User: A glutamate sits on a helix of my target, the bacterial ATP-dependent protease La, with a nanobody's CDR2 loop modelled against it. How does the nanobody fare as its residues change?

The target is: MECSVVGYLADFKLRESSMNPERSERIEIPVLPLRDVVVYPHMVIPLFVGREKSIRCLEAAMDHDKKIMLVAQKEASTDEPGVNDLFTVGTVASILQMLKLPDGTVKVLVEGLQRARISALSDNGEHFSGESGVSRLAGD

The starting nanobody is: QVQLVESGGGLVQPGRSLRLSCAASGYDSSYKTMAWYRQAPGKQRELVASIGFLGTEKYADSVKGRFTISRDNGKNTVYLQMNSLKPEDTAVYYCNVGRGSYWGQGTQVTVSS

Computed backbone of the complex, before any changes:
């Protein structure tokens, strides 16, 4: 499952990341666990989020340039995953729209941007968070 | 440019109430977390309360049940209702947007007989 597309995008980002040496920009990013869907680069998909921890993750992502890391749970049936219940390769995505539904769940439209590996995954008491070697998209 | 203007601080006796306001301008803060922090002399600045754009509220343990954060999306303003004030609530209160991206100048709250 390679990431040759991710590697190719990383090559494009290497041109921009020469202003951004290999590590200077390990950025902490909110991490949203997904039960049974995998989001790939360029995929636009609605997610439905109802758990309080996941809602807090969405709010944090909006404070973080609308970026969020989507990772699969190791077992889809786990209702309250811990850090060891998550895979450490996922997809950095951009939040395009959010709509709070009458029942309290949030419909979130996300666009997958690139696959990435999380180098440090933690639970800060509010939501999952991770460090990624991918700092910014587009280099703006 | 972004401006955060706090108001509502003052000197009050223990047990009384104050309401702080912070109006944001010059920036679209409607999708940002808004928060109140406080700093007493000789202490580190601490989070008092925050409210996310989806309505998630968070409070420091020392103020739960006494303080209430709210926001008015139409006025781009966040409020802190502070009831049952105690001397240990004495501090400069700062408005914050975007988890530290922008800070207000602060408003003094003093609770003393």
């Amino acid at each position: 499952m390679e990431c040759s597309v991710v590697g190719y995008l990383a090559d494009f980002k290497l041109r921009e990341s020469s202003m951004n040496p290999e590590r200077s920009e390990r950025i902490e990013i909110p991490v949203l666990p997904l039960r049974d869907v995998v989001v790939y680069p360029h995929m636009v998909i609605p997610l439905f989020v109802g758990r309080e921890k996941s809602i807090r993750c969405l709010e944090a992502a909006m404070d973080h340039d609308k970026k969020i890391m989507l990772v699969a749970q190791k077992e889809a049936s786990t209702d309250e995953p811990g850090v060891n219940d998550l895979f450490t390769v996922g997809t950095v995505a951009s939040i395009l729209q959010m709509l709070k539904l009458p029942d309290g769940t949030v419909k979130v439209l996300v666009e997958g941007l690139q696959r990435a590996r999380i180098s440090a995954l933690s639970d800060n008491g509010e939501h999952f968070s991770g460090e990624s070697g991918v700092s910014r998209l587009a280099g703006d | 440019q972004v401006q955060l203007v706090e108001s509502g601080g003052g000197l009050v006796q223990p047990g009384r109430s104050l309401r702080l306001s912070c109006a944001a301008s010059g920036y679209d803060s409607s999708y940002k977390t808004m928060a109140w922090y406080r700093q007493a002399p000789g202490k580190q600045r601490e989070l008092v309360a925050s409210i996310g754009f989806l309505g998630t509220e968070k409070y420091a343990d020392s103020v739960k049940g006494r303080f209430t954060i709210s926001r008015d999306n139409g006025k781009n303003t966040v409020y802190l209702q502070m009831n049952s004030l105690k001397p240990e609530d004495t501090a400069v209160y700062y408005c914050n947007v975007g988890r530290g991206s922008y800070w207000g100048q602060g408003t003094q709250v003093t609770v003393s007989s």

Advisor: All structures and outcomes here come from computation, so they are plausible forecasts that no measurement has confirmed. That glutamate is the target's Glu59, on a helix that also carries Ile55, Met62 and Asp63. Numbering runs sequentially along each chain, without an antibody scheme. Each design is compared with the best so far, the working design.

User: What does Leu54→Gln in the nanobody's CDR2 do?

Advisor: It is predicted to weaken binding sharply. Leu54 nestles against the target's Ile55, Leu58, Glu59 and Val106, while its backbone hydrogen-bonds to Glu59 and Lys100. With glutamine, no reliable pose emerges. A polar amide probably suits this largely greasy patch poorly.

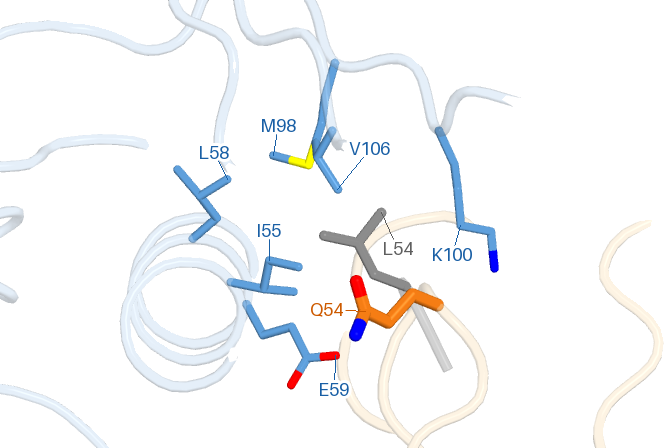
Leu54→Gln near the target's Ile55, Leu58, Glu59 and Val106, with the old side chain gray, the new one orange and target residues blue. Each close-up shows one of several predicted models, with close polar atoms joined by dashes; the discussion ignores those that don't recur across predictions.

User: And Leu54→Arg together with Tyr31→Gln in CDR1?

Advisor: The pair underperforms badly in silico, and the nanobody cannot be placed with confidence. Tyr31 normally rests against the target's Met62, so nonpolar packing is at stake in both loops. Arginine would also bring a charge into leucine's hydrophobic niche, though either substitution could be responsible.

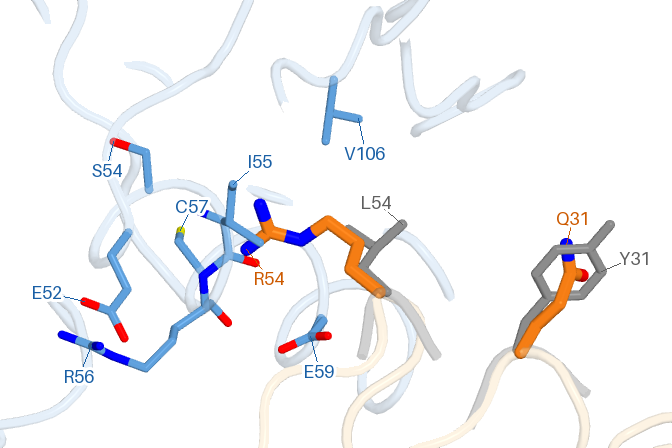
Leu54→Arg and Tyr31→Gln, laid onto the earlier pose, with the target's Ile55, Arg56, Glu59 and Val106.

User: What about Ser29→Ala in CDR1 with Thr56→Ser in CDR2?

Advisor: This is expected to help, and both substitutions enter the working design. Position 29 makes no lasting target contact before or after. Ser56, like threonine, lies against the target's Arg56 and hydrogen-bonds to Glu59 through both backbone and hydroxyl. The unchanged contacts don't explain the gain, and neither substitution can be credited alone.

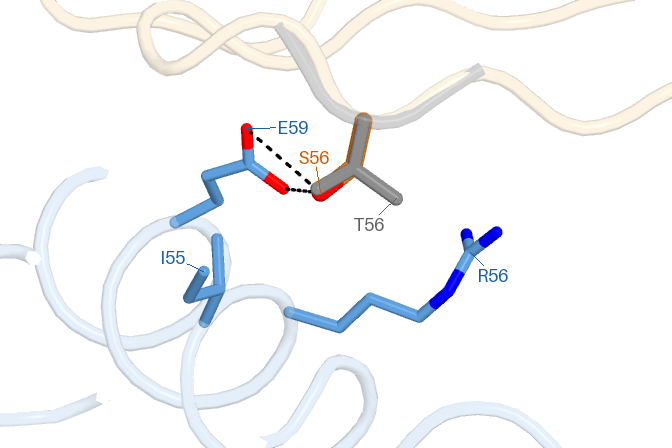
Thr56→Ser, with the old binder laid onto the new pose, beside the target's Ile55, Arg56 and Glu59.

User: How does Gly98→Pro in CDR3 fare?

Advisor: It is expected to hurt a great deal. Gly98 only grazes the target's Asp63, and proline makes no steady contact. The pose shifts: the nanobody's Lys32 loses its hydrogen bond to the Met62 backbone, and Thr33 its backbone bond to Asp63. Its Arg99 leaves the target's Ala60, though it gains a bond to the Asp63 backbone. Proline's rigid ring may distort the loop and displace CDR1.

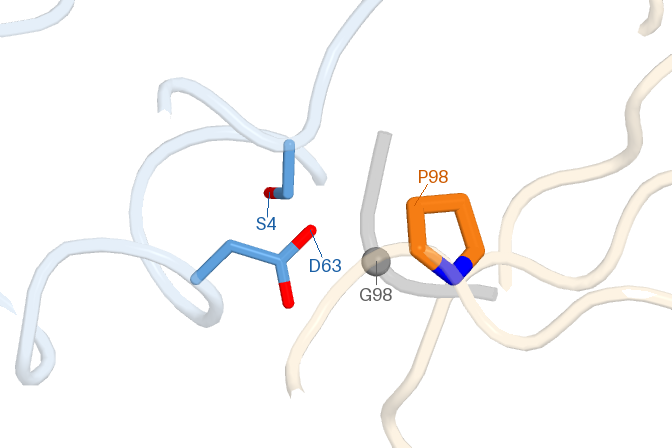
Gly98→Pro with the target's Ser4 and Asp63.

User: Suppose Lys32→Ser in CDR1 is combined with Leu54→Phe?

Advisor: Predicted binding weakens greatly, with no trustworthy pose. Lys32 otherwise hydrogen-bonds to the backbone of the target's Met62, which short serine may not reach. Phenylalanine stays hydrophobic but could be too bulky for the space by Ile55 and Val106. The two effects cannot be separated.

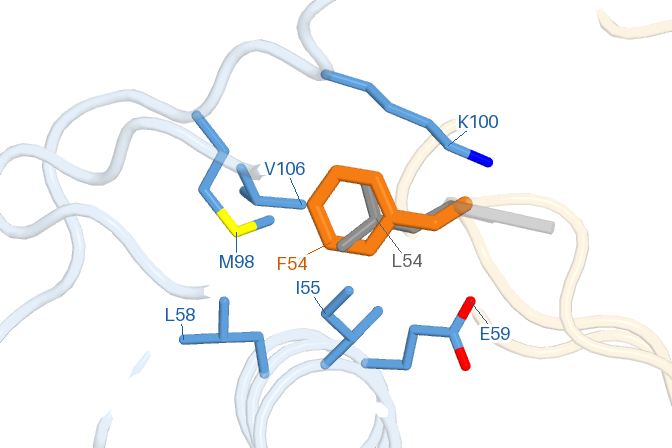
Leu54→Phe among the target's Ile55, Leu58, Glu59, Met98, Lys100 and Val106.

User: What happens with Gly55→Lys in CDR2?

Advisor: It performs about the same in silico, so the working design keeps glycine. Both residues hydrogen-bond to the target's Glu59 through the backbone, which needs no particular side chain. Lysine forms no salt bridge despite the nearby acid.

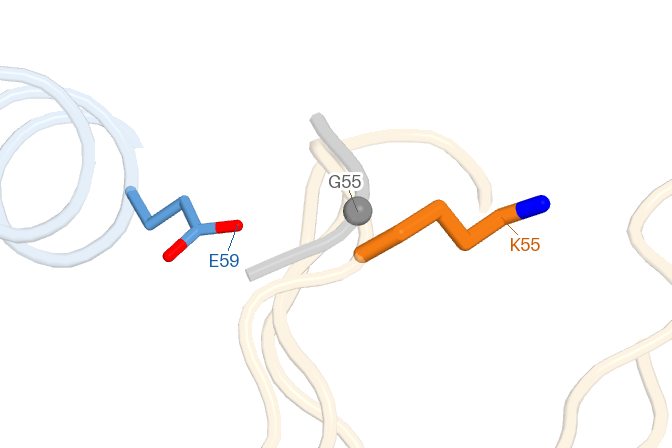
Gly55→Lys beside the target's Glu59.

User: And Gly100→Ala in CDR3?

Advisor: Little change is expected, and it is not carried forward. Neither residue holds a contact with the target. The neighbouring Arg99 loses its packing on the target's Ala60 and its salt bridge to Asp63, which suggests those contacts are not essential.

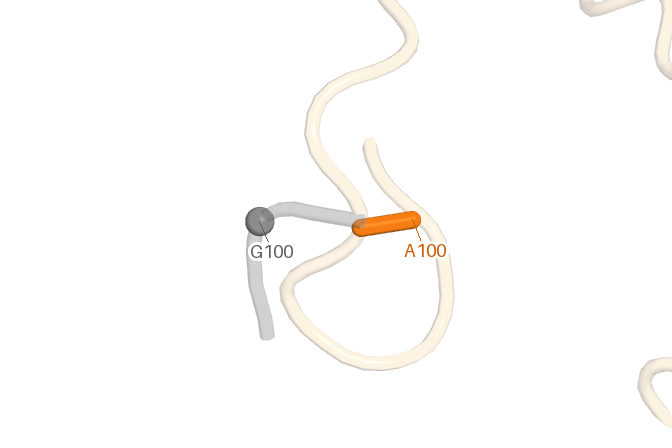
Gly100→Ala, with the old binder laid onto the new pose and no target residue close enough to draw.

User: What of Thr33→His in CDR1 plus Gly52→Glu in CDR2?

Advisor: Together they are predicted to weaken binding severely, leaving no dependable pose. Thr33 ordinarily hydrogen-bonds to the target's Asp63 through backbone and side chain, while Gly52 just brushes Glu59. Histidine may not reproduce the hydroxyl's geometry, and the new glutamate could crowd and repel Glu59. Either might suffice.

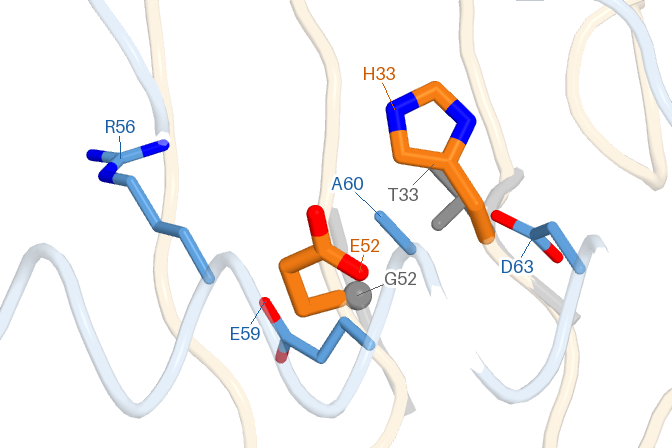
Thr33→His and Gly52→Glu, laid onto the earlier pose, with the target's Arg56, Glu59, Ala60 and Asp63.

User: How about Ser56→Trp with Glu57→Asp, both in CDR2?

Advisor: This design underperforms by a wide margin in silico. Tryptophan spreads across the target's Glu52, Ile55, Arg56 and Glu59, but serine's hydrogen bonds to Glu59 disappear. Asp57 keeps the backbone bond that Glu57 makes to the target's Arg56. Broader packing seems a poor trade for those bonds to Glu59, although tryptophan is not tested alone.

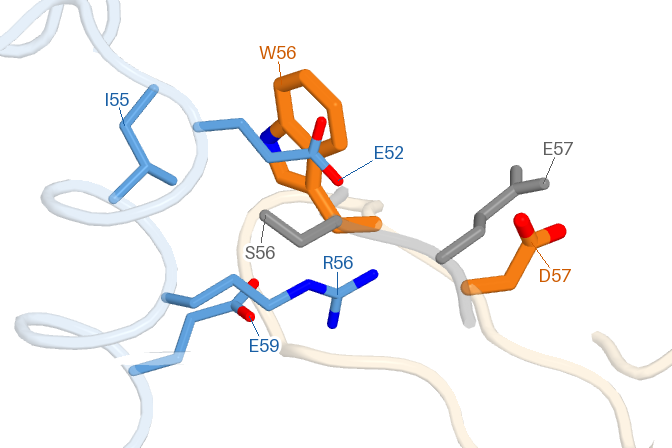
Ser56→Trp and Glu57→Asp with the target's Glu52, Ile55, Arg56 and Glu59.

User: What does Gly55→Asn do?

Advisor: Predicted binding is essentially unchanged, and glycine stays. Asparagine preserves the backbone hydrogen bond to the target's Glu59 and, like lysine, adds no contact of its own.

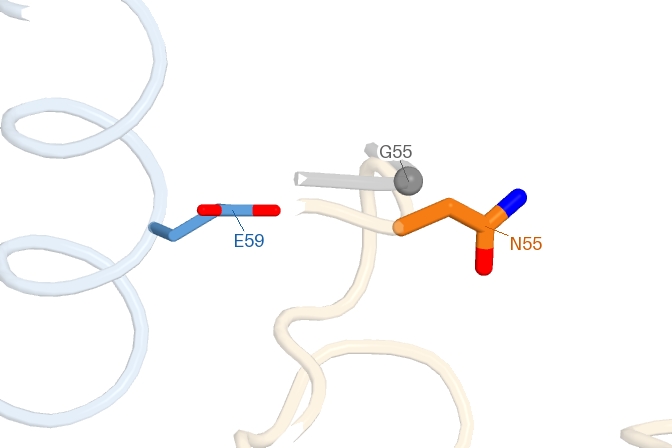
Gly55→Asn beside the target's Glu59.

User: And Thr33→Glu with Arg99→Ile in CDR3?

Advisor: That combination is expected to hurt considerably. Glu33 loses threonine's hydrogen bonds to the target's Asp63, and Ile99 merely skims that residue, where arginine forms a salt bridge. The pose moves, and the nanobody's Lys32 lets go of the target's Met62. Adding an acid while removing a base probably suits Asp63 badly, though each substitution's share is unknown.

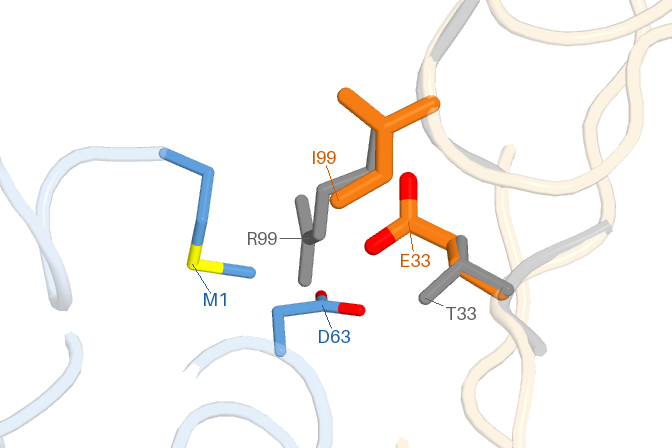
Arg99→Ile and Thr33→Glu, with the old binder laid onto the new pose, alongside the target's Met1 and Asp63.

User: What about Gly52→Lys by itself?

Advisor: In silico it underperforms heavily. Glycine makes only glancing contact with the target's Glu59, yet lysine leaves no convincing pose. Since the design containing glutamate here also loses its pose, lack of room is a likelier explanation than charge.

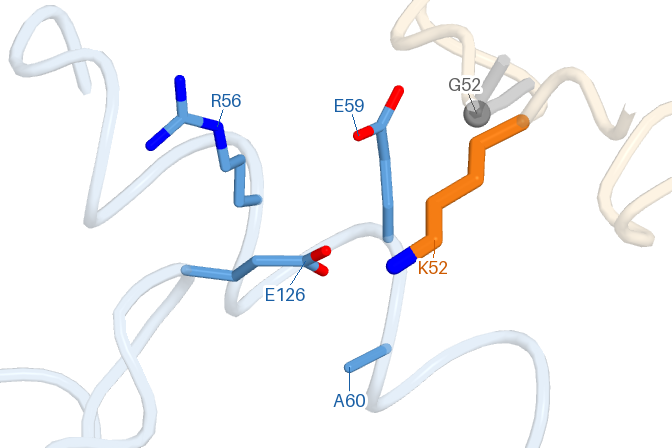
Gly52→Lys near the target's Arg56, Glu59, Ala60 and Glu126.

User: How does Glu57→Ile turn out?

Advisor: It outperforms the working design in silico and is carried forward. The pose shifts, the backbone hydrogen bond from Glu57 to the target's Arg56 goes, and isoleucine makes no steady target contact. Those contacts don't account for the improvement. A branched side chain might favor a useful loop shape, but that is conjecture.

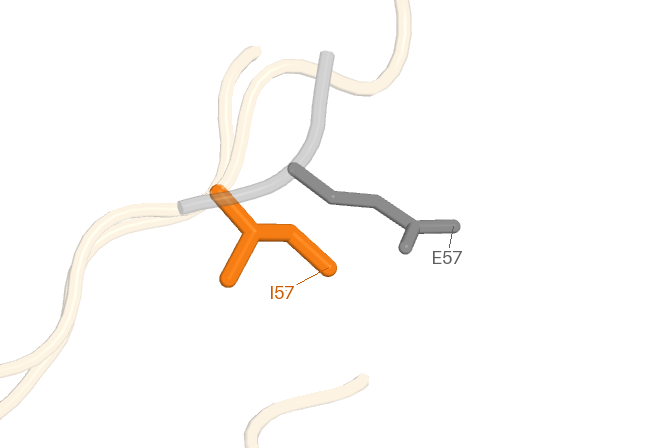
Glu57→Ile, with no target residue near enough to draw.

User: What does Gly98→Arg do?

Advisor: Binding is predicted to strengthen, and Arg98 joins the working design. Where glycine hardly reaches the target's Asp63, arginine lies against it, hydrogen-bonds to its backbone and forms a salt bridge with Asp65 in the adjoining loop. A long, positive side chain appears to suit this acidic end of the site, without proline's constraint on the backbone.

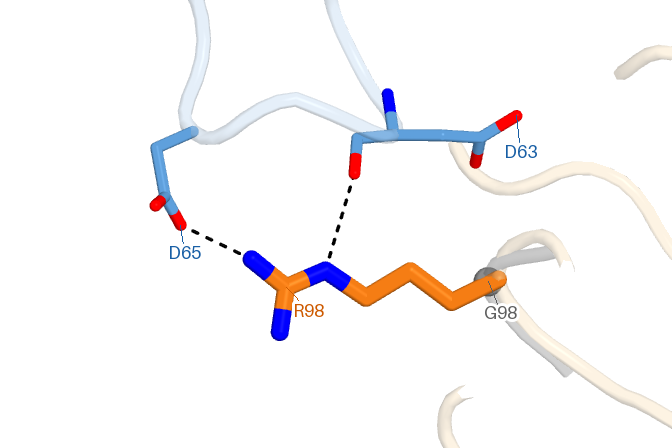
Gly98→Arg with the target's Asp63 and Asp65.

User: And Ser56→Arg?

Advisor: It is expected to hurt severely, and no credible pose remains. Serine fits against the target's Arg56 while hydrogen-bonding to Glu59. An arginine could be too large there and would face another positive charge. Together with the threonine and tryptophan designs, this points to a small hydroxyl-bearing residue.

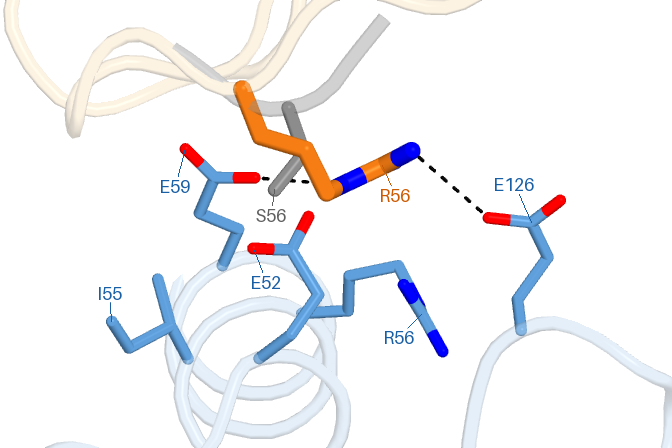
Ser56→Arg near the target's Glu52, Ile55, Arg56, Glu59 and Glu126.

User: What happens with Gly55→His?

Advisor: The design underperforms in silico, so glycine remains. The backbone hydrogen bond to the target's Glu59 survives, but the nanobody's Leu54 loses touch with the target's Leu58. Lysine and asparagine are tolerated in an earlier working design, so the ring's shape, or the changed background, may be what unsettles the leucine.

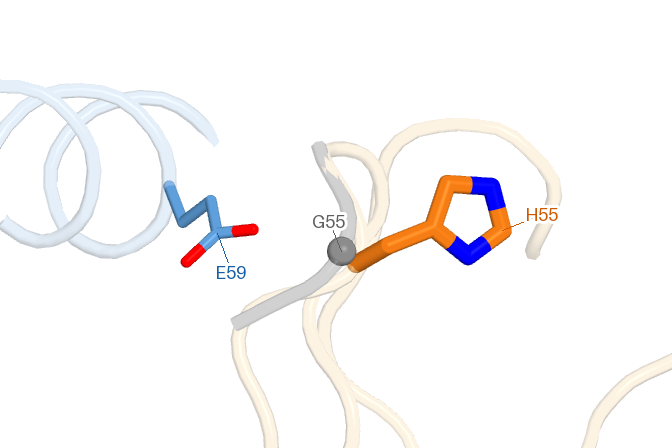
Gly55→His beside the target's Glu59.

User: And Phe53→Tyr in CDR2?

Advisor: It is predicted to weaken binding and is not kept. Phenylalanine packs against the target's Glu59, Met62 and Met98, whereas tyrosine retains only Met98. The added hydroxyl probably fits poorly by the methionines and moves the ring away from the helix.

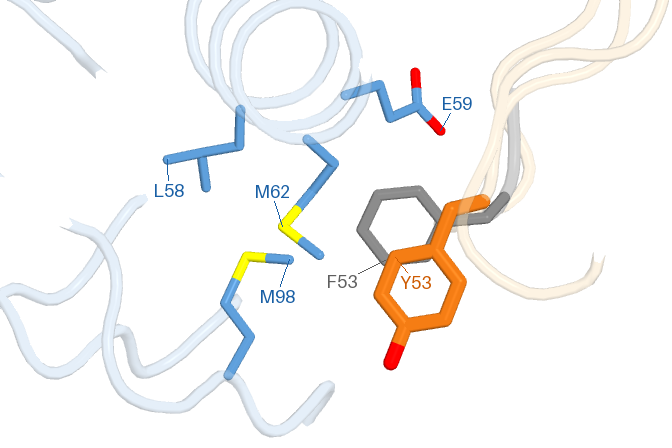
Phe53→Tyr with the target's Leu58, Glu59, Met62 and Met98.

User: Which design comes out best overall?

Advisor: The one carrying Ser29→Ala, Thr56→Ser, Glu57→Ile and Gly98→Arg. It far outperforms the starting nanobody in silico, and its interface is modelled with confidence.

Its sequence is: QVQLVESGGGLVQPGRSLRLSCAASGYDASYKTMAWYRQAPGKQRELVASIGFLGSIKYADSVKGRFTISRDNGKNTVYLQMNSLKPEDTAVYYCNVRRGSYWGQGTQVTVSS

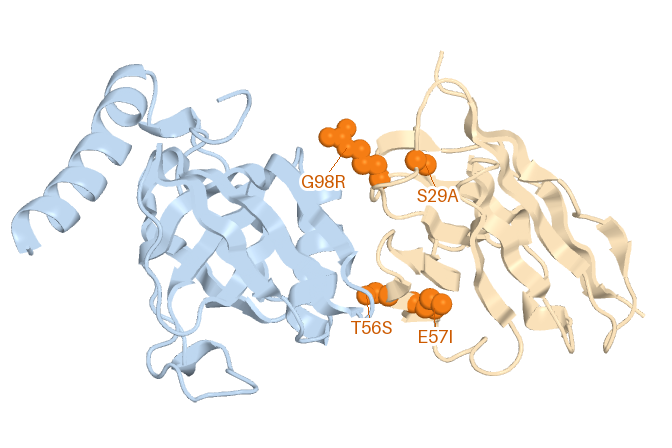
The whole final complex, with the target pale blue, the binder pale orange and side chains that differ from the start as orange spheres.

User: What does this target want from a binder?

Advisor: The predictions favor a close-fitting CDR2 around the target's Glu59. The nanobody's backbone at positions 54 to 56 supplies hydrogen bonds, joined by a small hydroxyl side chain at 56, while glycine at 52 seems to leave necessary room. Leu54 fills the patch formed by the target's Ile55, Leu58 and Val106, and Phe53 covers Met62 and Met98. Position 55 is more permissive, and isoleucine is favored at 57 for unclear reasons.

At the acidic end, the predictions favor hydrogen-bond donors and positive charge: the nanobody's Thr33 and Arg99 meet the target's Asp63, and Arg98 reaches Asp65. The nanobody's Tyr31 and Lys32 hold the target's Met62, and its Lys58 pairs with Glu126, though none of these is tested alone.

The predictions argue against polar replacements for the nanobody's Leu54, long side chains at 52, bulky ones at 56, tyrosine at 53, histidine at 55 and proline at 98.